Substitutions in a minibinder against a phage head morphogenesis domain-containing protein from a Desulfobacterales bacterium

Target sequence: MSLSLNIEESLEGLEFFIDDVLLAEAAAAVALIEKEIAIMRAAGMSDEAIQTVLQADFDSKGRIFGQIENATKAQVSGLIAAAAAAASEQVYLDAGITSDLRRWWTVTLGSGITCPDCPSRDGQIRTLLEWQNIGKPRSGWSVCGPHDYCQLIPVEVPHDGLVNVSEILKTVGD

Starting binder sequence: MSRRLRRRIVRELRREFARQWGRVGLALRKAGFPELAEKFVELVVRLFKEAVEEHPEVFEDVSEEDFEEFYAAFEER

Backbone model:
Amino acid sequence: MSLSLNIEESLEGLEFFIDDVLLAEAAAAVALIEKEIAIMRAAGMSDEAIQTVLQADFDSKGRIFGQIENATKAQVSGLIAAAAAAASEQVYLDAGITSDLRRWWTVTLGSGITCPDCPSRDGQIRTLLEWQNIGKPRSGWSVCGPHDYCQLIPVEVPHDGLVNVSEILKTVGD
Amino acid sequence: MSRRLRRRIVRELRREFARQWGRVGLALRKAGFPELAEKFVELVVRLFKEAVEEHPEVFEDVSEEDFEEFYAAFEER
């Protein structure tokens, strides 16, 4: 059994998620915080007044911390989807699947809600390289960006209309 | 074998997630708002704990000690 090919593909997907998704989203959140504080200071607000505004925003999930909390939740969800994809590829390798043909499988993260772009790809079969060229899940190809929970499933695996990441992990883990 | 690789991958993702999002708390602390910084880190930890409870098949063997990594992100500077 060759672990190197599946490991390399898994690590490449993880590096993209870390470098282009996780890092960028956290940097945007930091920038938002720094910008809002700078604006309030330029307006002459004391640190005590700024703390009061930020605390109220935090408590009410307002414009600043509401955005940041939503981004945090989205990143946790993206991490789960990325881990599921990586774990699934190892299961496929252990099962002796050597083909690089993958079916696009529209998947939700527990809620039943999916990206409006993903259904257009559902059921399509392409090689991993072809998918990379037009945009793998979580690569920024869709309006959902990193919240794209879809999976690339080997054609040898039955397509039964799985509905979420947890079900995929349970199915392929057996 | 696949369980060990999965655990390593999840551990690396978790560590990087904590490092990057911990920087928001660090930015708040540096700006003079340390209590709010701690509240934010607590929010991140809470959201991640909820994910662990919802997806135990992904986050096997996550311990309370693993959550210390979020606080360590403040100390990297």

All structures and outcomes below were predicted by computation, and none was measured experimentally.

The first mutant combined R23A, V24I, L28D and L36D. Binder Arg23 had grazed target Val30, while Val24 had touched Ala29, Leu28 had met Ile33 and Phe65, and Leu36 had met Leu54, Phe58 and Phe65. The predicted hold on the target was far looser. No reliable complex emerged, probably because the aspartates placed charge against a hydrophobic surface.

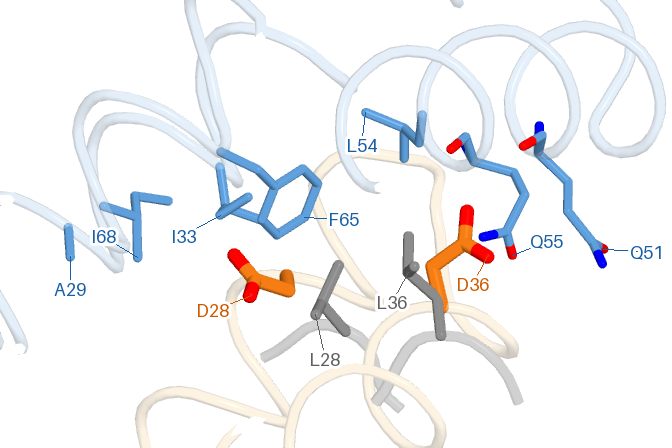
L36D and L28D overlaid on the earlier pose near target Ile33, Leu54 and Phe65, with old side chains gray, new ones orange and target residues blue. Only one of the repeated predictions is pictured each time, with dashes for its possible hydrogen bonds; the text goes by what most predictions agree on, which may be fewer bonds.

F17L and F40K replaced binder phenylalanines that had contacted target Leu22, Gln75, Val76 and Leu79, and target Phe65 and Ile68, respectively. Given this pair, the model expected greatly diminished binding. The binder could not be placed with confidence. Leucine would fill less space than the ring, and lysine would carry charge into a nonpolar patch; either could have been responsible.

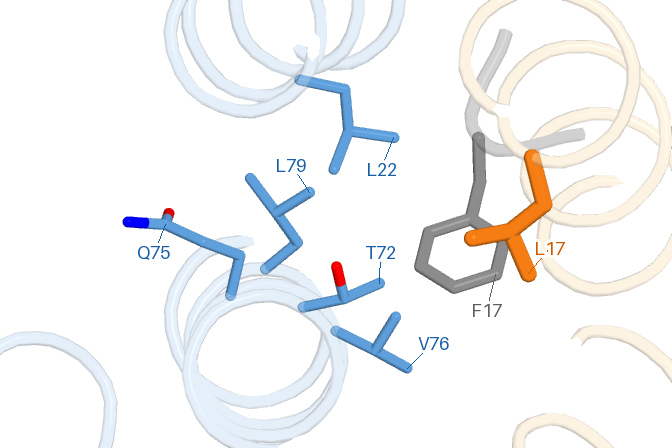
F17L beside target Leu22, Gln75, Val76 and Leu79.

The next mutant carried F17T, W21L, F33I and E35M. Besides Phe17, it replaced binder Trp21, which had spanned target Ala26 and Ala29 on one side and Ala71, Thr72 and Gln75 on the other; Phe33, which had lain among Ile37, Ile50 and Leu54; and Glu35, which had brushed Gln51. Against the current lead, still the starting design, predicted binding was far inferior. No dependable pose remained, plausibly because smaller side chains could not match the broad packing of the rings.

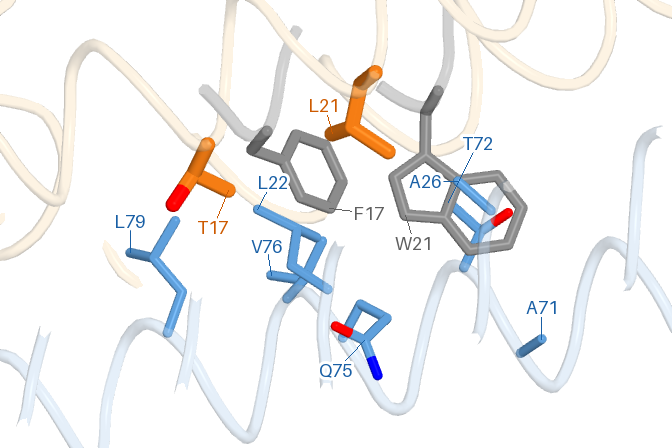
W21L and F17T overlaid on the earlier pose near target Ala26, Thr72, Gln75 and Leu79.

Q20L, V24M, L43Y and F59W altered binder residues that had touched, in order, target Leu22 and Leu23, Ala29, Phe58 and Glu69, and Ile80. The expected effect on affinity was strongly detrimental. The placement became uncertain. Larger side chains may have crowded the interface, but no contacts were available to confirm this.

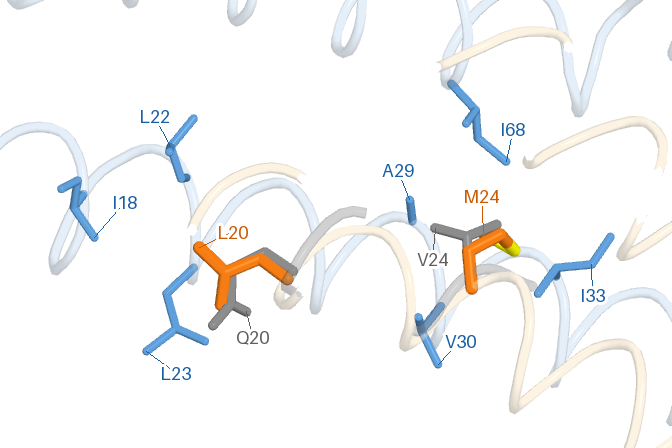
V24M and Q20L near target Leu22, Leu23, Ala29 and Ile33.

E12R, Q20E, G25A and H55F came next. Binder Glu12 and Gly25 had lacked steady contacts, Gln20 had rested on target Leu22 and Leu23, and His55 had touched Ile80 and hydrogen-bonded to Ser166. The modelled interaction gained strength, and this mutant became the current lead. Arg12 formed a salt bridge with target Glu15 and packed against Ile18, while Phe55 spread over Ile80, Ala81, Ala84 and Leu109. Glu20 kept the earlier contacts, and Ala25 made none. Charge pairing and wider nonpolar coverage may both have helped, as might the helix-favoring alanine.

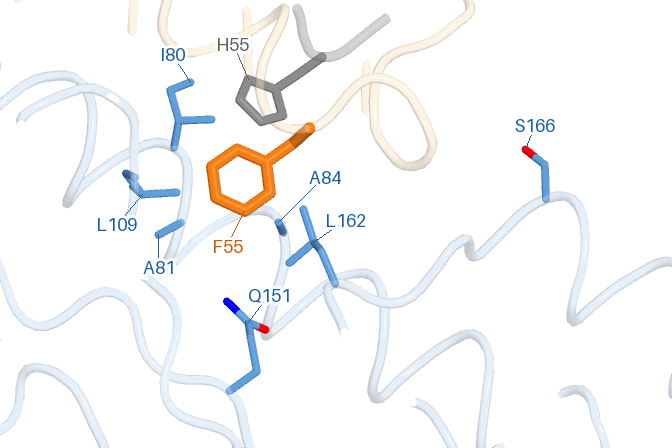
H55F among target Ile80, Ala81, Ala84 and Leu109.

K39E and L47I changed binder Lys39, which had lain against target Gln55 and Phe58, and Leu47, against Thr72 and Lys73. The predicted hold was neither appreciably tighter nor looser, and the pair was not kept. Ile47 additionally reached target Val76, while Glu39 hydrogen-bonded to Gln55 but approached the like-charged Asp59. Gains and penalties may have cancelled.

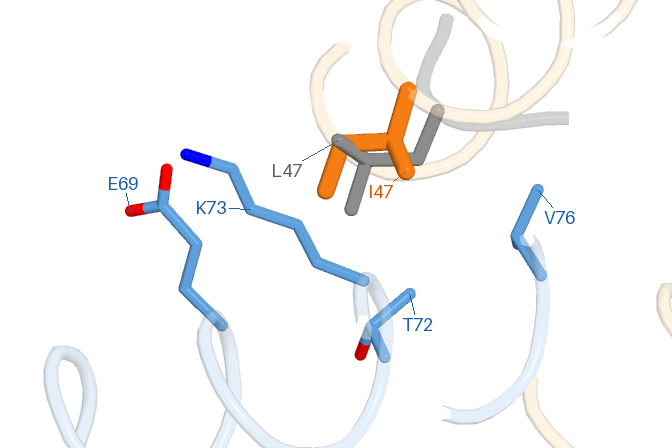
L47I beside target Thr72, Lys73 and Val76.

Another mutant combined E20F, A31I, L47A and F55I. Binder Glu20, Leu47 and Phe55 had made the contacts just described, and Ala31 had formed a backbone hydrogen bond with target Arg41. The model expected sharply diminished binding. It found no convincing arrangement of the chains. Reduced packing at binder positions 47 and 55, or added bulk at 20 and 31, could account for this.

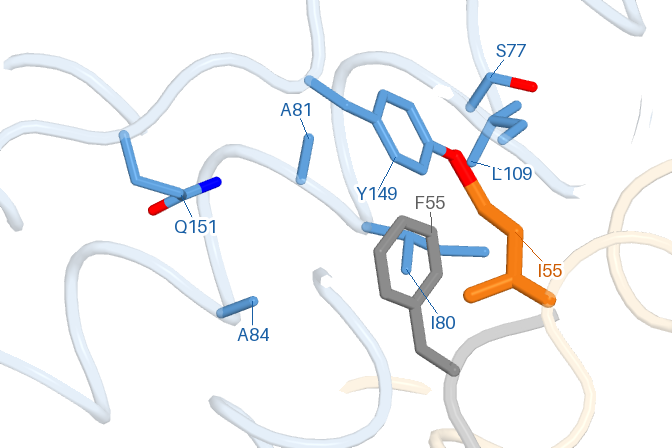
F55I near target Ile80, Ala81, Ala84 and Leu109.

V24F, R46N, A51L and E57D were introduced together. Binder Val24 had touched target Ala29, Arg46 had grazed Glu69, Ala51 had met Val76 and Ile80, and Glu57 had met Asn164. Predicted binding was far inferior to that of the current lead. Phe24 reached further, to target Val30, Ile33, Phe65 and Ile68, but binder Leu28 lost Phe65, and Phe48, Leu51 and Val52 all lost Ile80. The added bulk seemed to displace existing packing.

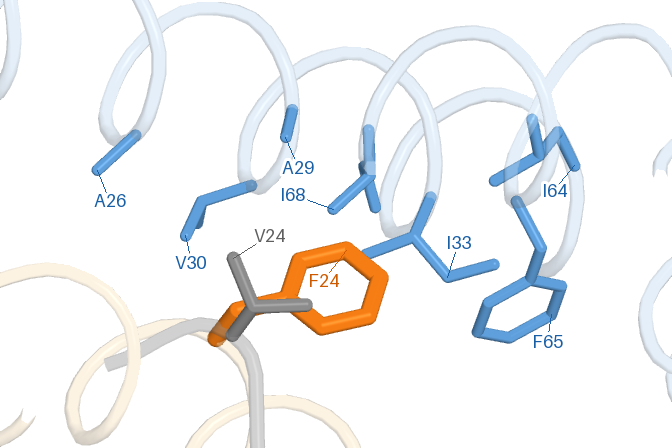
V24F among target Ala29, Val30, Ile33, Phe65 and Ile68.

L13I and L43H replaced binder leucines that had packed against target Ile18 and Leu79, and against Phe58 and Glu69, respectively. The expected effect on affinity was beneficial, and both were carried forward. Ile13 contacted target Leu14, Leu79 and Ala83, and His43 hydrogen-bonded to Glu69. A polar ring probably suited that acidic neighbor better than leucine, although the substitutions were not tested separately.

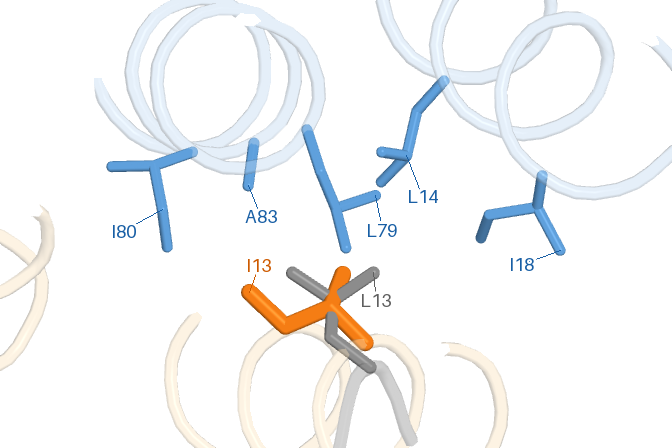
L13I beside target Leu14, Ile18, Leu79 and Ala83.

I9L, E20Q, V24L and L47F followed. Binder Ile9 had touched target Leu14, Ala83 and Ala87, while Glu20 had met Leu22 and Leu23, Val24 had met Ala29, and Leu47 had met Thr72 and Lys73. The modelled interaction lost much strength against the current lead. Leu24 gained hydrophobic neighbors and Phe47 exchanged target Thr72 for Val76, but binder Ser2 lost Val91 and its backbone hydrogen bond to Asp94. Bulkier central residues may have shifted the helix.

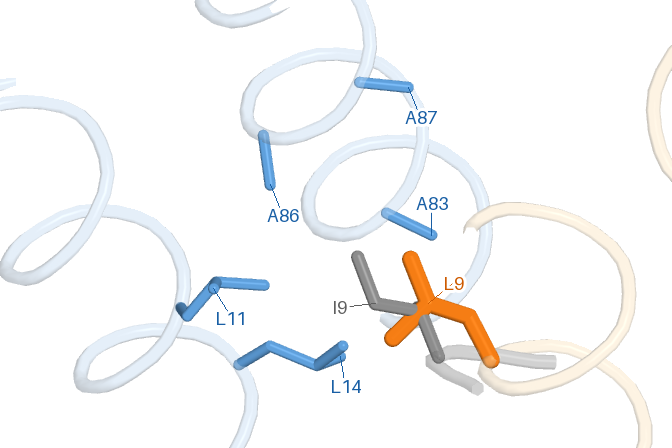
I9L near target Leu14, Ala83 and Ala87.

In the mutant with R6F, E20Q, A31L and E35L, the replaced binder residues had contacted, in order, target Ala87, Leu22 and Leu23, Ile37 and Arg41, and, marginally, Gln51. The predicted hold was looser. Phe6 and Gln20 kept the old contacts, Leu31 added target Glu34, and Leu35 had no steady partner. Binder Ser2 again lost its backbone bond to Asp94, and Ile13 left Leu14, suggesting that the first helix sat less snugly.

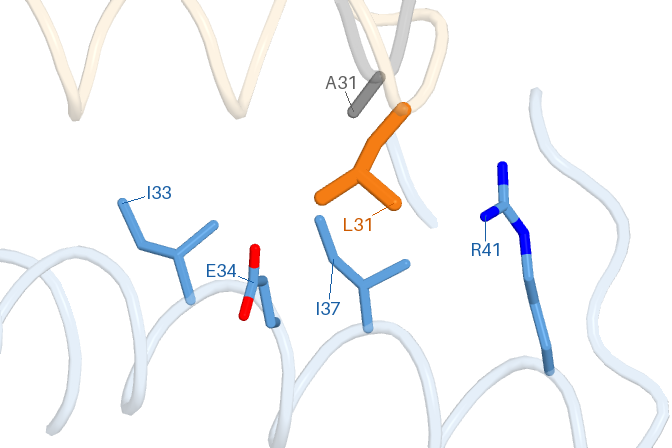
A31L near target Glu34, Ile37 and Arg41.

E35Q and K39R changed binder Glu35, at the edge of target Gln51, and Lys39, which had hydrogen-bonded to Gln55 and packed against Phe58. The model expected diminished binding. Arg39 traded the hydrogen bond for a salt bridge with target Asp59, Gln35 remained peripheral, and binder Leu47 lost Thr72. The new charge pair apparently did not offset the losses.

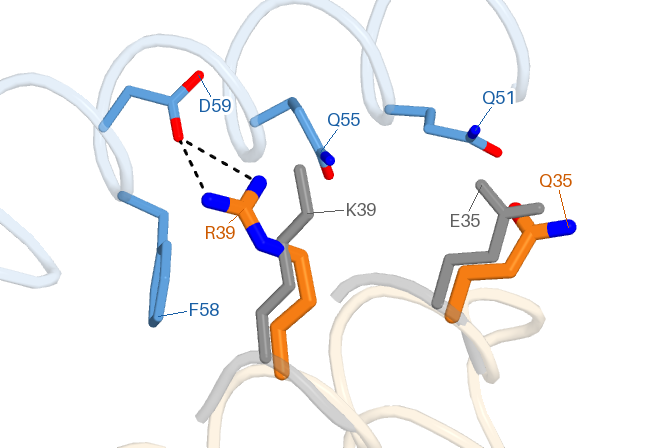
K39R and E35Q beside target Gln51, Gln55, Phe58 and Asp59.

S2F, F17L, A31D and F33S were then combined. Binder Ser2 had touched target Gln90 and Val91 and hydrogen-bonded to Asp94, Phe17 had covered Val76 and Leu79, Ala31 had bonded to Arg41, and Phe33 had nestled among Ile37, Ile50 and Leu54. Predicted binding was far inferior to that of the current lead. No trustworthy pose was obtained, consistent with removing aromatic anchors and a hydrogen-bonding hydroxyl at once.

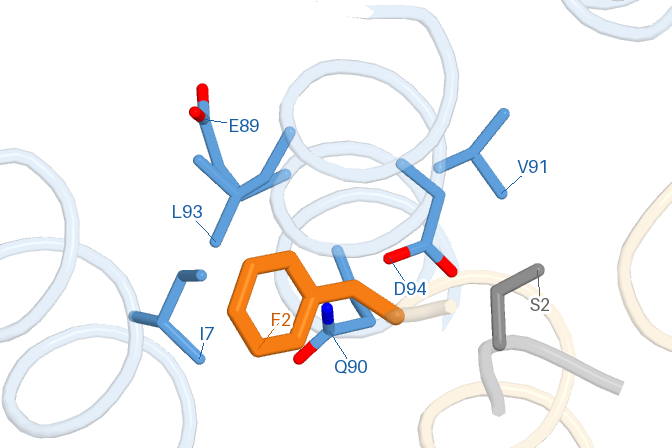
S2F overlaid on the earlier pose near target Gln90, Val91 and Asp94.

The next mutant carried I9L, L47I, E54W and V58L. Binder Ile9 had touched target Leu14, Ala83 and Ala87, Leu47 had met Thr72 and Lys73, Glu54 had met Leu109, and Val58 had met Ala84. The expected effect on affinity was beneficial, making this the current lead. Leu9 now contacted target Leu11 and Ala83, Ile47 added Val76, Trp54 rested on Gly110, and Leu58 made only glancing contact. Binder Ile13 also gained Ile80, and Phe40 gained Phe65. Redistributed nonpolar packing may have helped, but I9L and L47I had each appeared in mutants that brought no gain, so no single substitution could be credited.

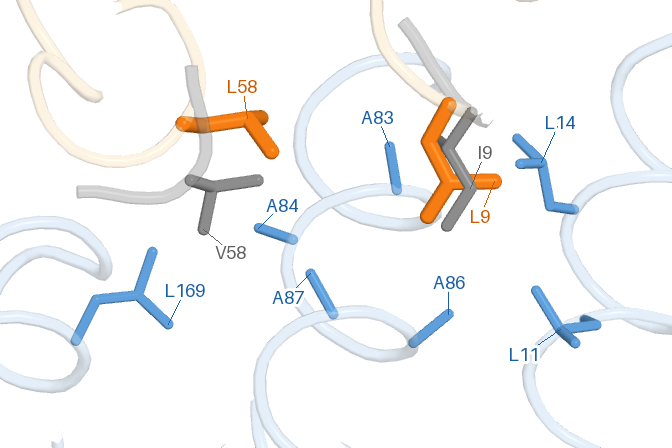
I9L and V58L near target Leu11, Ala83, Ala84 and Ala87.

W21Y and F55R replaced binder Trp21, which had lain among target Ala29, Ile68, Ala71, Thr72 and Gln75, and Phe55, against Ile80, Ala84 and Val165. The modelled interaction weakened greatly. Tyr21 touched target Leu22 and Ala26 but lost Ala29, Ile68 and Ala71, while Arg55 hydrogen-bonded to Ser88 yet remained against nonpolar residues. A smaller ring and a poorly accommodated charge were both plausible causes.

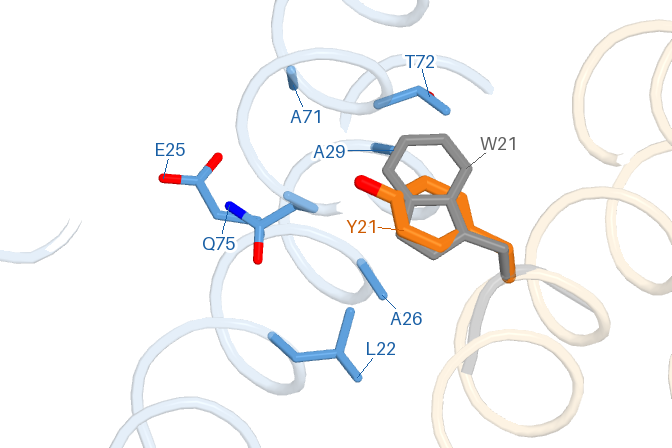
W21Y among target Leu22, Ala26, Thr72 and Gln75.

L9M, R12M, E20Y and F48L altered binder residues that had contacted, in order, target Leu11 and Ala83, Glu15 and Ile18, Leu22 and Leu23, and Val76. The predicted hold was far looser. Met9 and Tyr20 still packed against the target, but Met12 could not form the Glu15 salt bridge, Leu48 only skimmed Val76, and binder Ser2 detached from Gln90, Val91 and Asp94. Weaker anchoring of the first helix was a likely contributor.

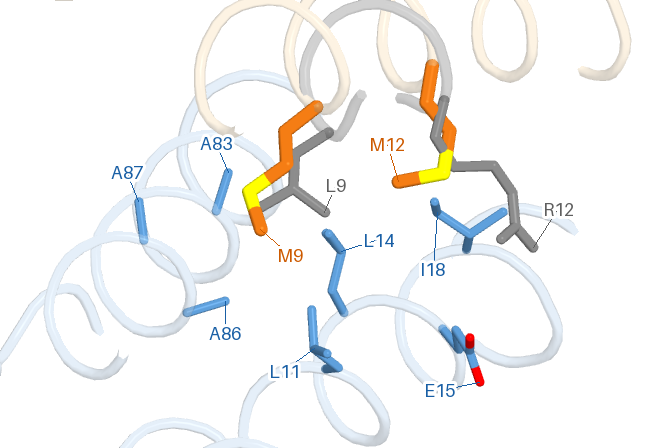
L9M and R12M near target Leu11, Leu14, Glu15 and Ile18.

R8I, R12N, E16N and F55M were also examined. Binder Arg8 had grazed target Leu11, Arg12 had paired with Glu15, Glu16 had touched Ile18, and Phe55 had covered Ile80, Ala84 and Val165. The model expected greatly diminished binding. Both asparagines touched target Ile18, but the salt bridge disappeared, Met55 lost Ala84, and binder Ser2 again came away. This further suggested a role for the positive charge at binder position 12, without isolating it.

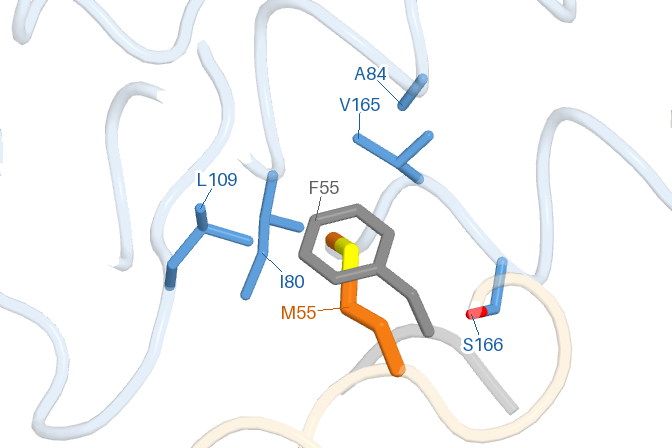
F55M beside target Ile80, Ala84 and Val165.

I13W, E16F, F33T and W54H changed binder Ile13, which had sat among target Leu14, Leu79, Ile80 and Ala83; Glu16, against Ile18; Phe33, against Ile37, Ile50, Gln51 and Leu54; and Trp54, against Gly110. Predicted binding was far inferior to that of the current lead. The pose could not be resolved with confidence. Tryptophan may have overfilled its site, while threonine probably left the Phe33 site underfilled.

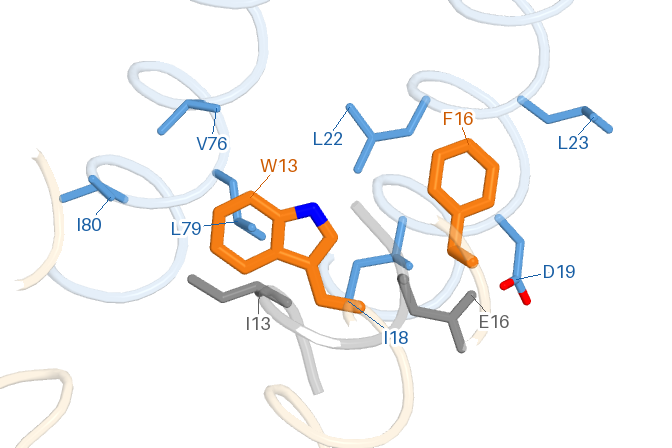
I13W and E16F near target Ile18, Leu22, Leu79 and Ile80.

The best design overall carried I9L, E12R, L13I, Q20E, G25A, L43H, L47I, E54W, H55F and V58L. It was predicted to bind far better than the starting design, through a confidently modelled interface.

Final binder sequence: MSRRLRRRLVRRIRREFAREWGRVALALRKAGFPELAEKFVEHVVRIFKEAVEWFPELFEDVSEEDFEEFYAAFEER

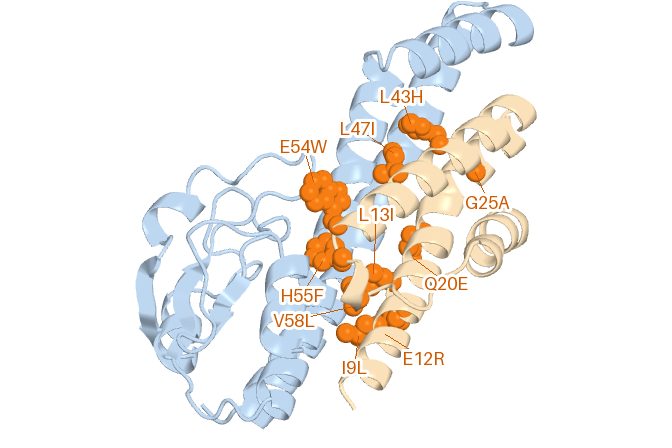
The final complex, with the target pale blue, the binder pale orange and side chains that differ from the start shown as orange spheres.

Although substitutions were always tested in groups, the predictions favored a long hydrophobic binder face with aromatic anchors: Phe17 on target Val76 and Leu79, Trp21 between Ala29 and Thr72, Phe33 among Ile37, Ile50 and Leu54, Phe40 on Phe65 and Ile68, and Phe55 on Ile80 and Ala84. Medium aliphatic side chains suited binder positions 9, 13, 28, 36 and 47. The favored polar pairs were binder Arg12 with target Glu15, Ser2 with Asp94, Lys39 with Gln55, His43 with Lys61 and Glu69, and the Ala31 backbone with Arg41. The predictions disfavored mutants that shrank the aromatic anchors, put charge against the hydrophobic surface, removed Arg12 or enlarged binder positions 24 and 31, even when the larger residue made new contacts.